The nanobody considered here covers a largely hydrophobic patch on the protein component of Blochmannia ribonuclease P, where a short helix lies beside several strands and charged residues line the rim.

Target sequence: MNRKFLPKRARLLNLNEFIFVFQKPERVKTTGITLFSRSNRLGYPRIGLAISKKYVKYAHERNRIKRHIRETFRTCQHNLLAKDFVLTIRSKEIIYYKNKTLIQELEKLWYHHLC

Starting nanobody: QVQLVESGGGLVQPGGSLRLSCVASGFTDNDDYISLYGWFRQAPGKEREGLSRILIISSDITSYSDSVKGRFTISRDNAKNTVYLQMNSLKPEDTAVYYCARVSSPEGETLKFDYWGQGTQVTVSS

Here is the predicted structure of the unmutated complex.
Amino acid sequence: MNRKFLPKRARLLNLNEFIFVFQKPERVKTTGITLFSRSNRLGYPRIGLAISKKYVKYAHERNRIKRHIRETFRTCQHNLLAKDFVLTIRSKEIIYYKNKTLIQELEKLWYHHLC
Amino acid sequence: QVQLVESGGGLVQPGGSLRLSCVASGFTDNDDYISLYGWFRQAPGKEREGLSRILIISSDITSYSDSVKGRFTISRDNAKNTVYLQMNSLKPEDTAVYYCARVSSPEGETLKFDYWGQGTQVTVSS
């Protein structure tokens, strides 16, 4: 079935939701990615994306990266801790990852936060 | 060395429009990719009021106070390190000194607007 759609409730969209995470974050890093997280009281995980044009200049590259982030999160969300996550990009190198490599790096981040 | 400079204030008739500019300088590229700016105002004898905020990421995320929602718009220009406040349908109660502010780091237990401009006067004559 089509499991690629991430429902709106599972996304951090407004400014205060991002601020909540940044005020008391836990961090997990891979090459070029920092995943901030903070426990919520909602009973399910949520994700927000902070992909700067400084590191990922072209919109199609940002959209490709966002698509993989959301897909990997959606696939494992039922096993993730009830945390609000913000994923940031801190290296230009990530745009040169092939999709398989990018997915593997993202899965490592999510697997760190399984129940 | 870090500085925020507002401009664009002045005298305008009710119903008129103004665009305020906030030029940021001296901030290093080594800061987080995430920048948070706000516009504030203070009228004589009143407390400072937050009007709008912009969280600058790949898709800018904005918020507005109820008093200005629909009339004011916050935006930015990356190439000029400038944040704007477009003010439409101005009313005499919008008369105030307007300030631009920035959070030095989004990380920490208490978010504080640590950097402030000197302010620009907006006067809406009745």

All structures and outcomes below are computational predictions, and none has been tested experimentally. Residues are numbered sequentially along each chain, not by an antibody scheme.

In the starting model, the binder's CDR2 covers target Leu15, Phe18 and Ala50, CDR1 meets target Phe22 and Ala50, and CDR3 reaches target Ile19, Gln23, Pro25 and Arg27. Each round compares one replacement in the binder with the baseline, the best design up to that point.

## Round 1: L55W

L55W enlarges Leu55, a CDR2 residue resting against target Leu15 and Phe18. According to the structural model, the replacement decreases binding. The variant cannot be placed reliably on the target, so crowding by the indole ring is only a conjecture. Leucine stays.

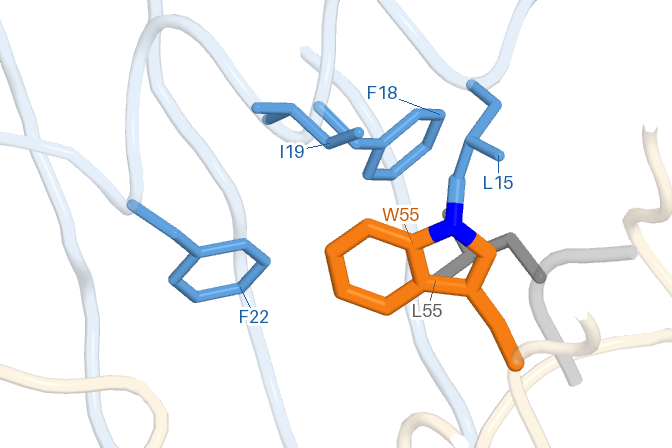
L55W, with the old side chain in gray, the new one in orange, and target Leu15, Phe18, Ile19 and Phe22 in blue. These views use one predicted model apiece and draw its polar contacts as dashes; the discussion ignores those that don't recur across predictions.

## Round 2: G108H

G108H adds a side chain to Gly108 of CDR3, which only grazes target Phe22, Gln23 and Lys24. The predicted interface is plausibly as stable as before. Histidine merely brushes target Phe22 and Gln23, suggesting that it finds room but little to hold. The baseline is unchanged.

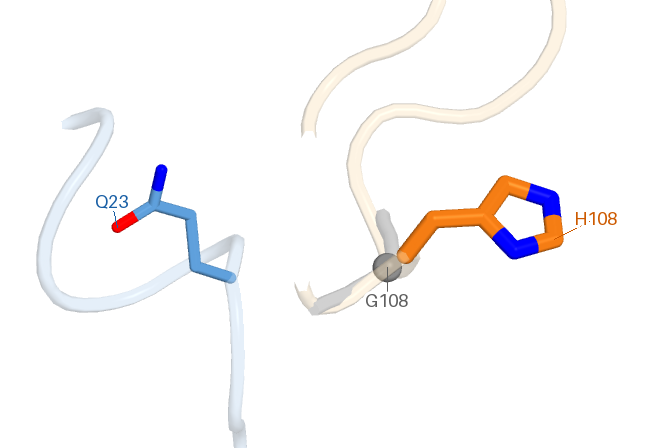
G108H beside target Gln23.

## Round 3: P106L

P106L replaces Pro106, a CDR3 residue in marginal contact with target Phe22 and Gln23. This variant is predicted to bind far better. Leu106 lies against target Phe22, probably because its longer hydrophobic side chain covers an aromatic surface that the compact proline scarcely reaches. P106L enters the baseline.

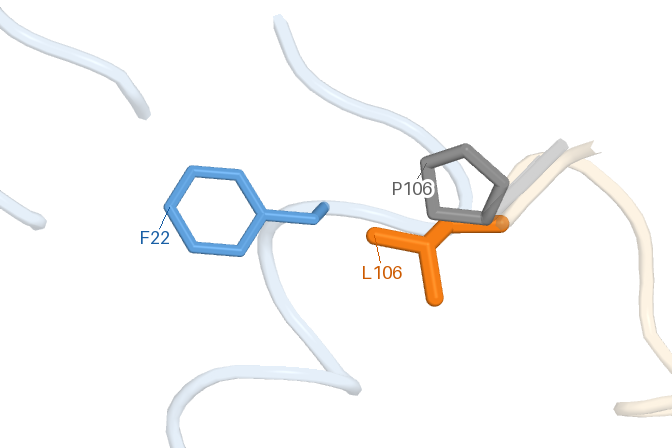
P106L and target Phe22, with the old binder laid onto the new pose.

## Round 4: D31L

D31L removes the charge of Asp31 in CDR1, which has no lasting contact with the target. In the model, binding decreases sharply. Leucine finds no steady partner either, and the binder shifts. Its Tyr33, Ile34 and Leu55 gain contacts with target Tyr55, Thr88 and Phe18, respectively, but Ile34 leaves target Phe22 and Phe36, and binder Asp32 loses its salt bridge to target Arg27. Asp31, which is retained, may act indirectly, by shaping the loop or complementing this basic target.

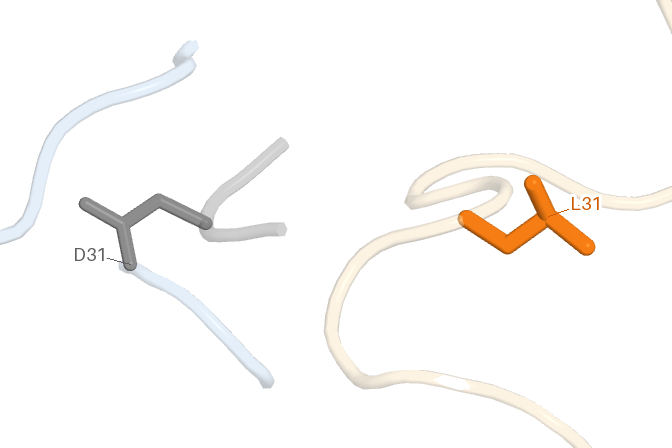
D31L, with the old binder laid onto the new pose and no target residue near enough to draw.

## Round 5: L106R

L106R puts a positive charge where binder Leu106 meets target Phe22. The modelled interface is plausibly less stable. Arginine makes no persistent contact, and the pose moves. Binder Leu111 gains target Gln23, but the Asp32 salt bridge is lost, as is the packing of Ile34 on target Phe36 and Glu107 on target Pro25. The site appears to prefer a nonpolar side chain, and Leu106 stays.

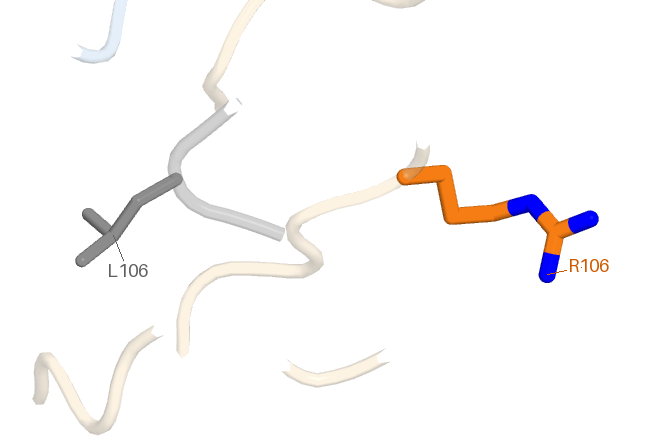
L106R, with the old binder superposed on the new pose and no target residue close enough to show.

## Round 6: S59W

S59W introduces a large ring at Ser59 of CDR2, which sits against target Ala50 and Ser52. The model indicates decreased binding. Tryptophan contacts target Lys66 instead, while binder Ser58 gains target Ile51 and binder Ser63 loses target Leu15. The ring is perhaps too bulky for the space that serine occupies, and the replacement is not kept.

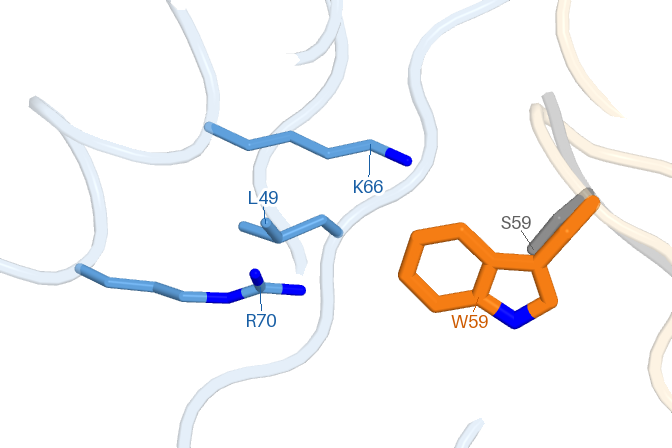
S59W with target Leu49, Lys66 and Arg70, the old binder laid onto the new pose.

## Round 7: E107F

E107F exchanges the acidic Glu107 of CDR3, which leans on target Pro25, for an aromatic residue. The computed interface is plausibly much less stable. Phe107 does reach target Phe22, Arg27 and Phe36, and CDR2 gains contacts, including a hydrogen bond to the backbone of target Ile51. However, binder Asp32, Ile34 and Leu55 lose their respective interactions with target Arg27, Phe36 and Phe22. The ring may displace these neighbours while removing a useful negative charge near the arginine. Glu107 remains.

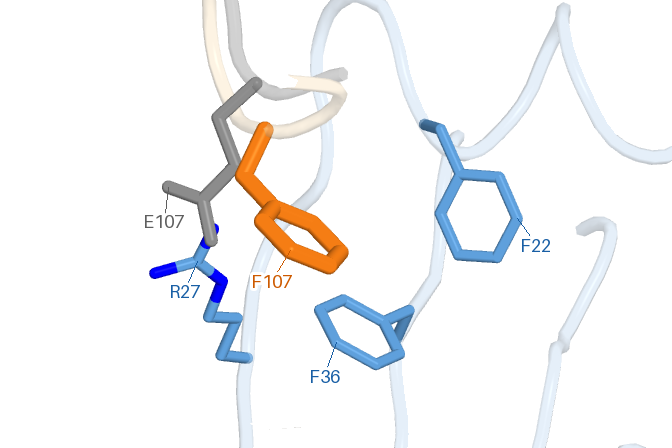
E107F with target Phe22, Arg27 and Phe36, the old binder superposed on the new pose.

## Round 8: L55W with Leu106 present

L55W is now made in the baseline carrying P106L, where binder Leu55 touches target Leu15 and Phe22. The variant is again expected to bind worse. Tryptophan contacts target Phe18, Phe22 and Ala50, but the binder shifts, breaking its Asp32 salt bridge and lifting Ile34 off target Phe22 and Phe36. The larger ring seems to fit only at the expense of CDR1, and leucine is kept.

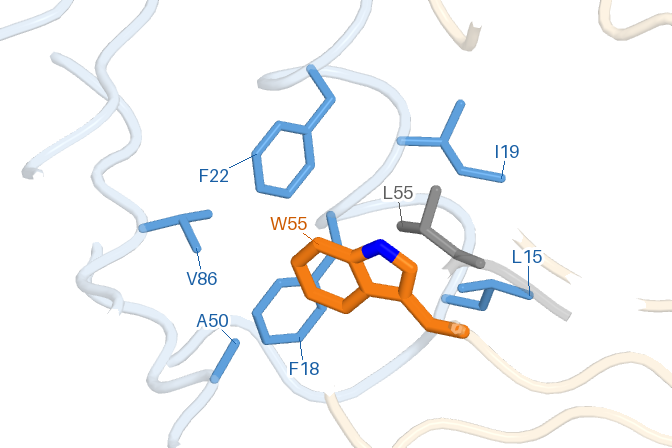
L55W among target Leu15, Phe18, Ile19, Phe22, Ala50 and Val86.

## Round 9: S59I

S59I places a branched hydrophobic side chain at binder Ser59, next to target Ala50 and Ser52. According to the model, binding increases greatly. Isoleucine keeps these contacts and adds target Ile51, while binder Leu55 regains target Phe18. It probably supplies nonpolar surface in a shape compact enough to stay where tryptophan does not. S59I joins P106L in the baseline.

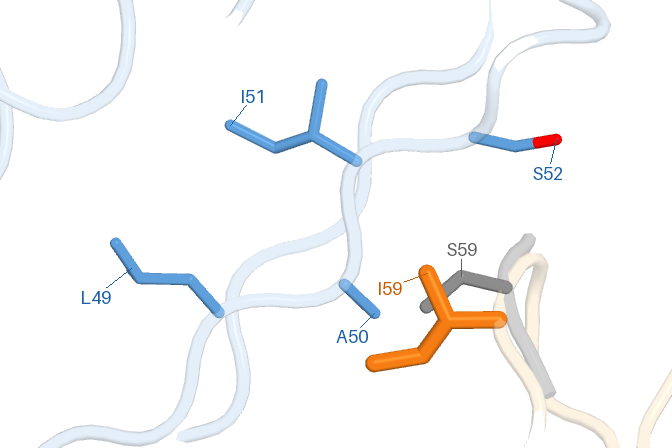
S59I beside target Leu49, Ala50, Ile51 and Ser52.

## Round 10: S58G

S58G removes the side chain of Ser58, a CDR2 residue that touches target Ala50 and forms a backbone hydrogen bond to target Ser52. The predicted interface is plausibly more stable. Glycine keeps the hydrogen bond and gives up the packing, so the contacts do not explain the gain. Its greater backbone freedom may ease the turn of the loop. S58G is carried forward.

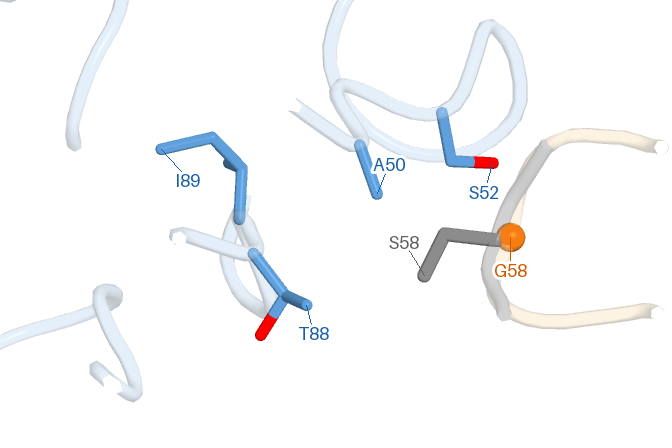
S58G with target Ala50, Ser52, Thr88 and Ile89.

## Round 11: I59T

I59T substitutes a smaller, more polar residue for binder Ile59, which now rests on target Ala50. The prediction for this variant is weaker binding. Threonine only skims target Leu49 and Ile51. Since both side chains are β-branched, isoleucine's advantage probably lies in its hydrophobic surface. The baseline keeps Ile59.

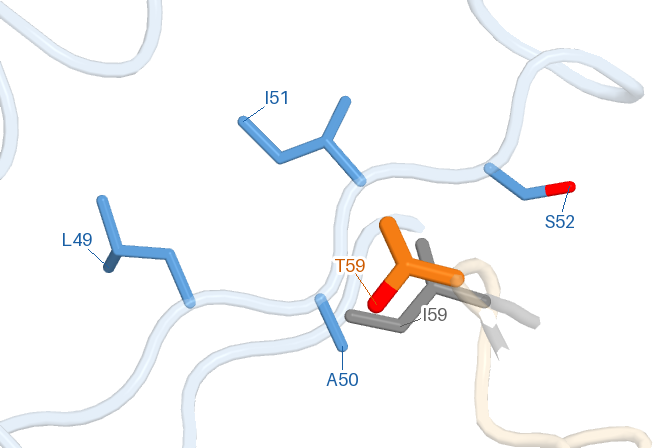
I59T beside target Leu49, Ala50, Ile51 and Ser52.

## Round 12: Y33S

Y33S removes the ring of Tyr33 in CDR1, which lightly brushes target Arg90. In the model, binding is essentially unaffected. Serine has no steady contact, although binder Asp31 now lies against target Lys54 and forms a salt bridge with it. Either the ring contributes little or the new pairing offsets its loss. The baseline stands.

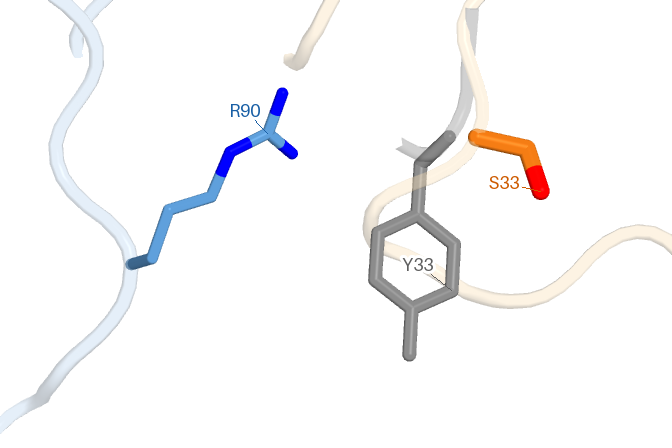
Y33S near target Arg90.

## Round 13: L55V

L55V shortens binder Leu55, which at this stage spans target Leu15, Phe18 and Phe22. The modelled interface is plausibly less stable. Valine reaches only target Leu15, and binder Leu36 loses its own contact with that residue. With valine apparently too short and tryptophan too large, the site seems to select for size as well as hydrophobicity. Leu55 is retained.

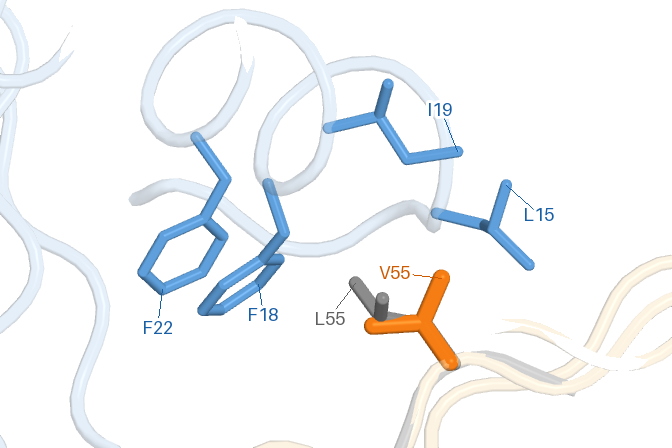
L55V facing target Leu15, Phe18, Ile19 and Phe22.

## Round 14: I54V

I54V trims Ile54 of CDR2, which has only a glancing contact with target Leu15. The variant is expected to bind about as well as the baseline. Valine's contact is equally faint, suggesting that this position contributes little directly, despite adjoining Leu55. The replacement is not adopted.

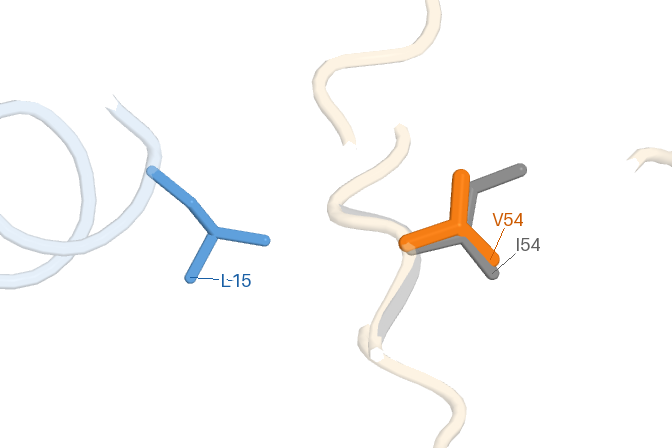
I54V near target Leu15.

## Round 15: L106F

L106F puts an aromatic ring in place of binder Leu106, which covers target Phe22. According to the model, binding is about the same. Phenylalanine preserves that contact, although binder Glu107 no longer rests on target Pro25. Hydrophobic cover appears sufficient here, with no evident benefit from aromaticity, and leucine stays.

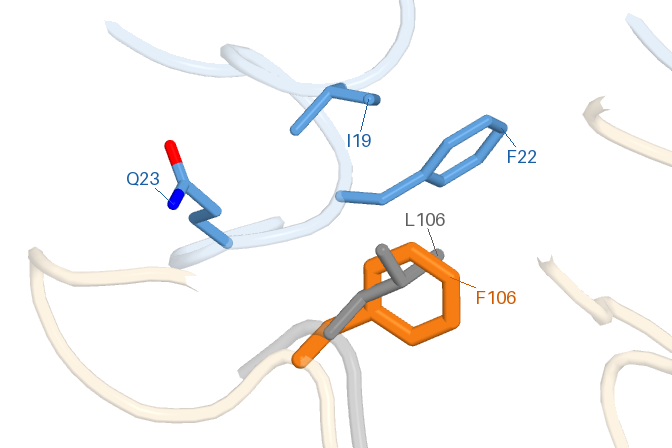
L106F with target Ile19, Phe22 and Gln23.

## The resulting interface

The best design overall combines S58G, S59I and P106L. Its interface is modelled with confidence, and it is predicted to bind far better than the starting nanobody.

Final sequence: QVQLVESGGGLVQPGGSLRLSCVASGFTDNDDYISLYGWFRQAPGKEREGLSRILIIGIDITSYSDSVKGRFTISRDNAKNTVYLQMNSLKPEDTAVYYCARVSSLEGETLKFDYWGQGTQVTVSS

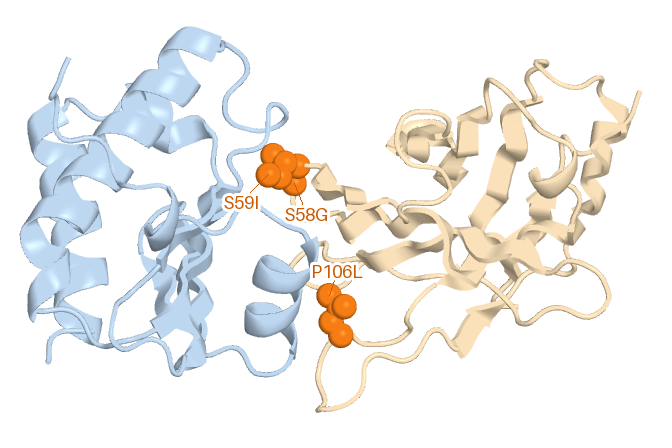
The final complex, with the target in pale blue, the binder in pale orange and the side chains that differ from the start as orange spheres.

The predictions favor a binder that covers target Leu15, Phe18, Phe22 and Ala50 with hydrophobic side chains of suitable size: leucine at binder position 55, isoleucine at 59, and leucine or phenylalanine at 106. Glycine is preferred to serine at 58, where the backbone bonds to target Ser52. Binder Ile34, Leu36, Ile57, Ile61 and Leu111 complete the modelled nonpolar face, though none is varied here. At the rim, binder Asp32 and Glu107 pair with target Arg27, and binder Arg53 hydrogen-bonds to target Asn16.

Binder positions 33, 54 and 108 tolerate the replacements tried without clear gain. The predictions disfavor tryptophan at 55 or 59, valine at 55, small polar residues at 59, proline or arginine at 106, and hydrophobic replacement of Asp31 or Glu107. Added contacts appear to be a poor trade when they pull CDR1 away from target Arg27 and Phe36.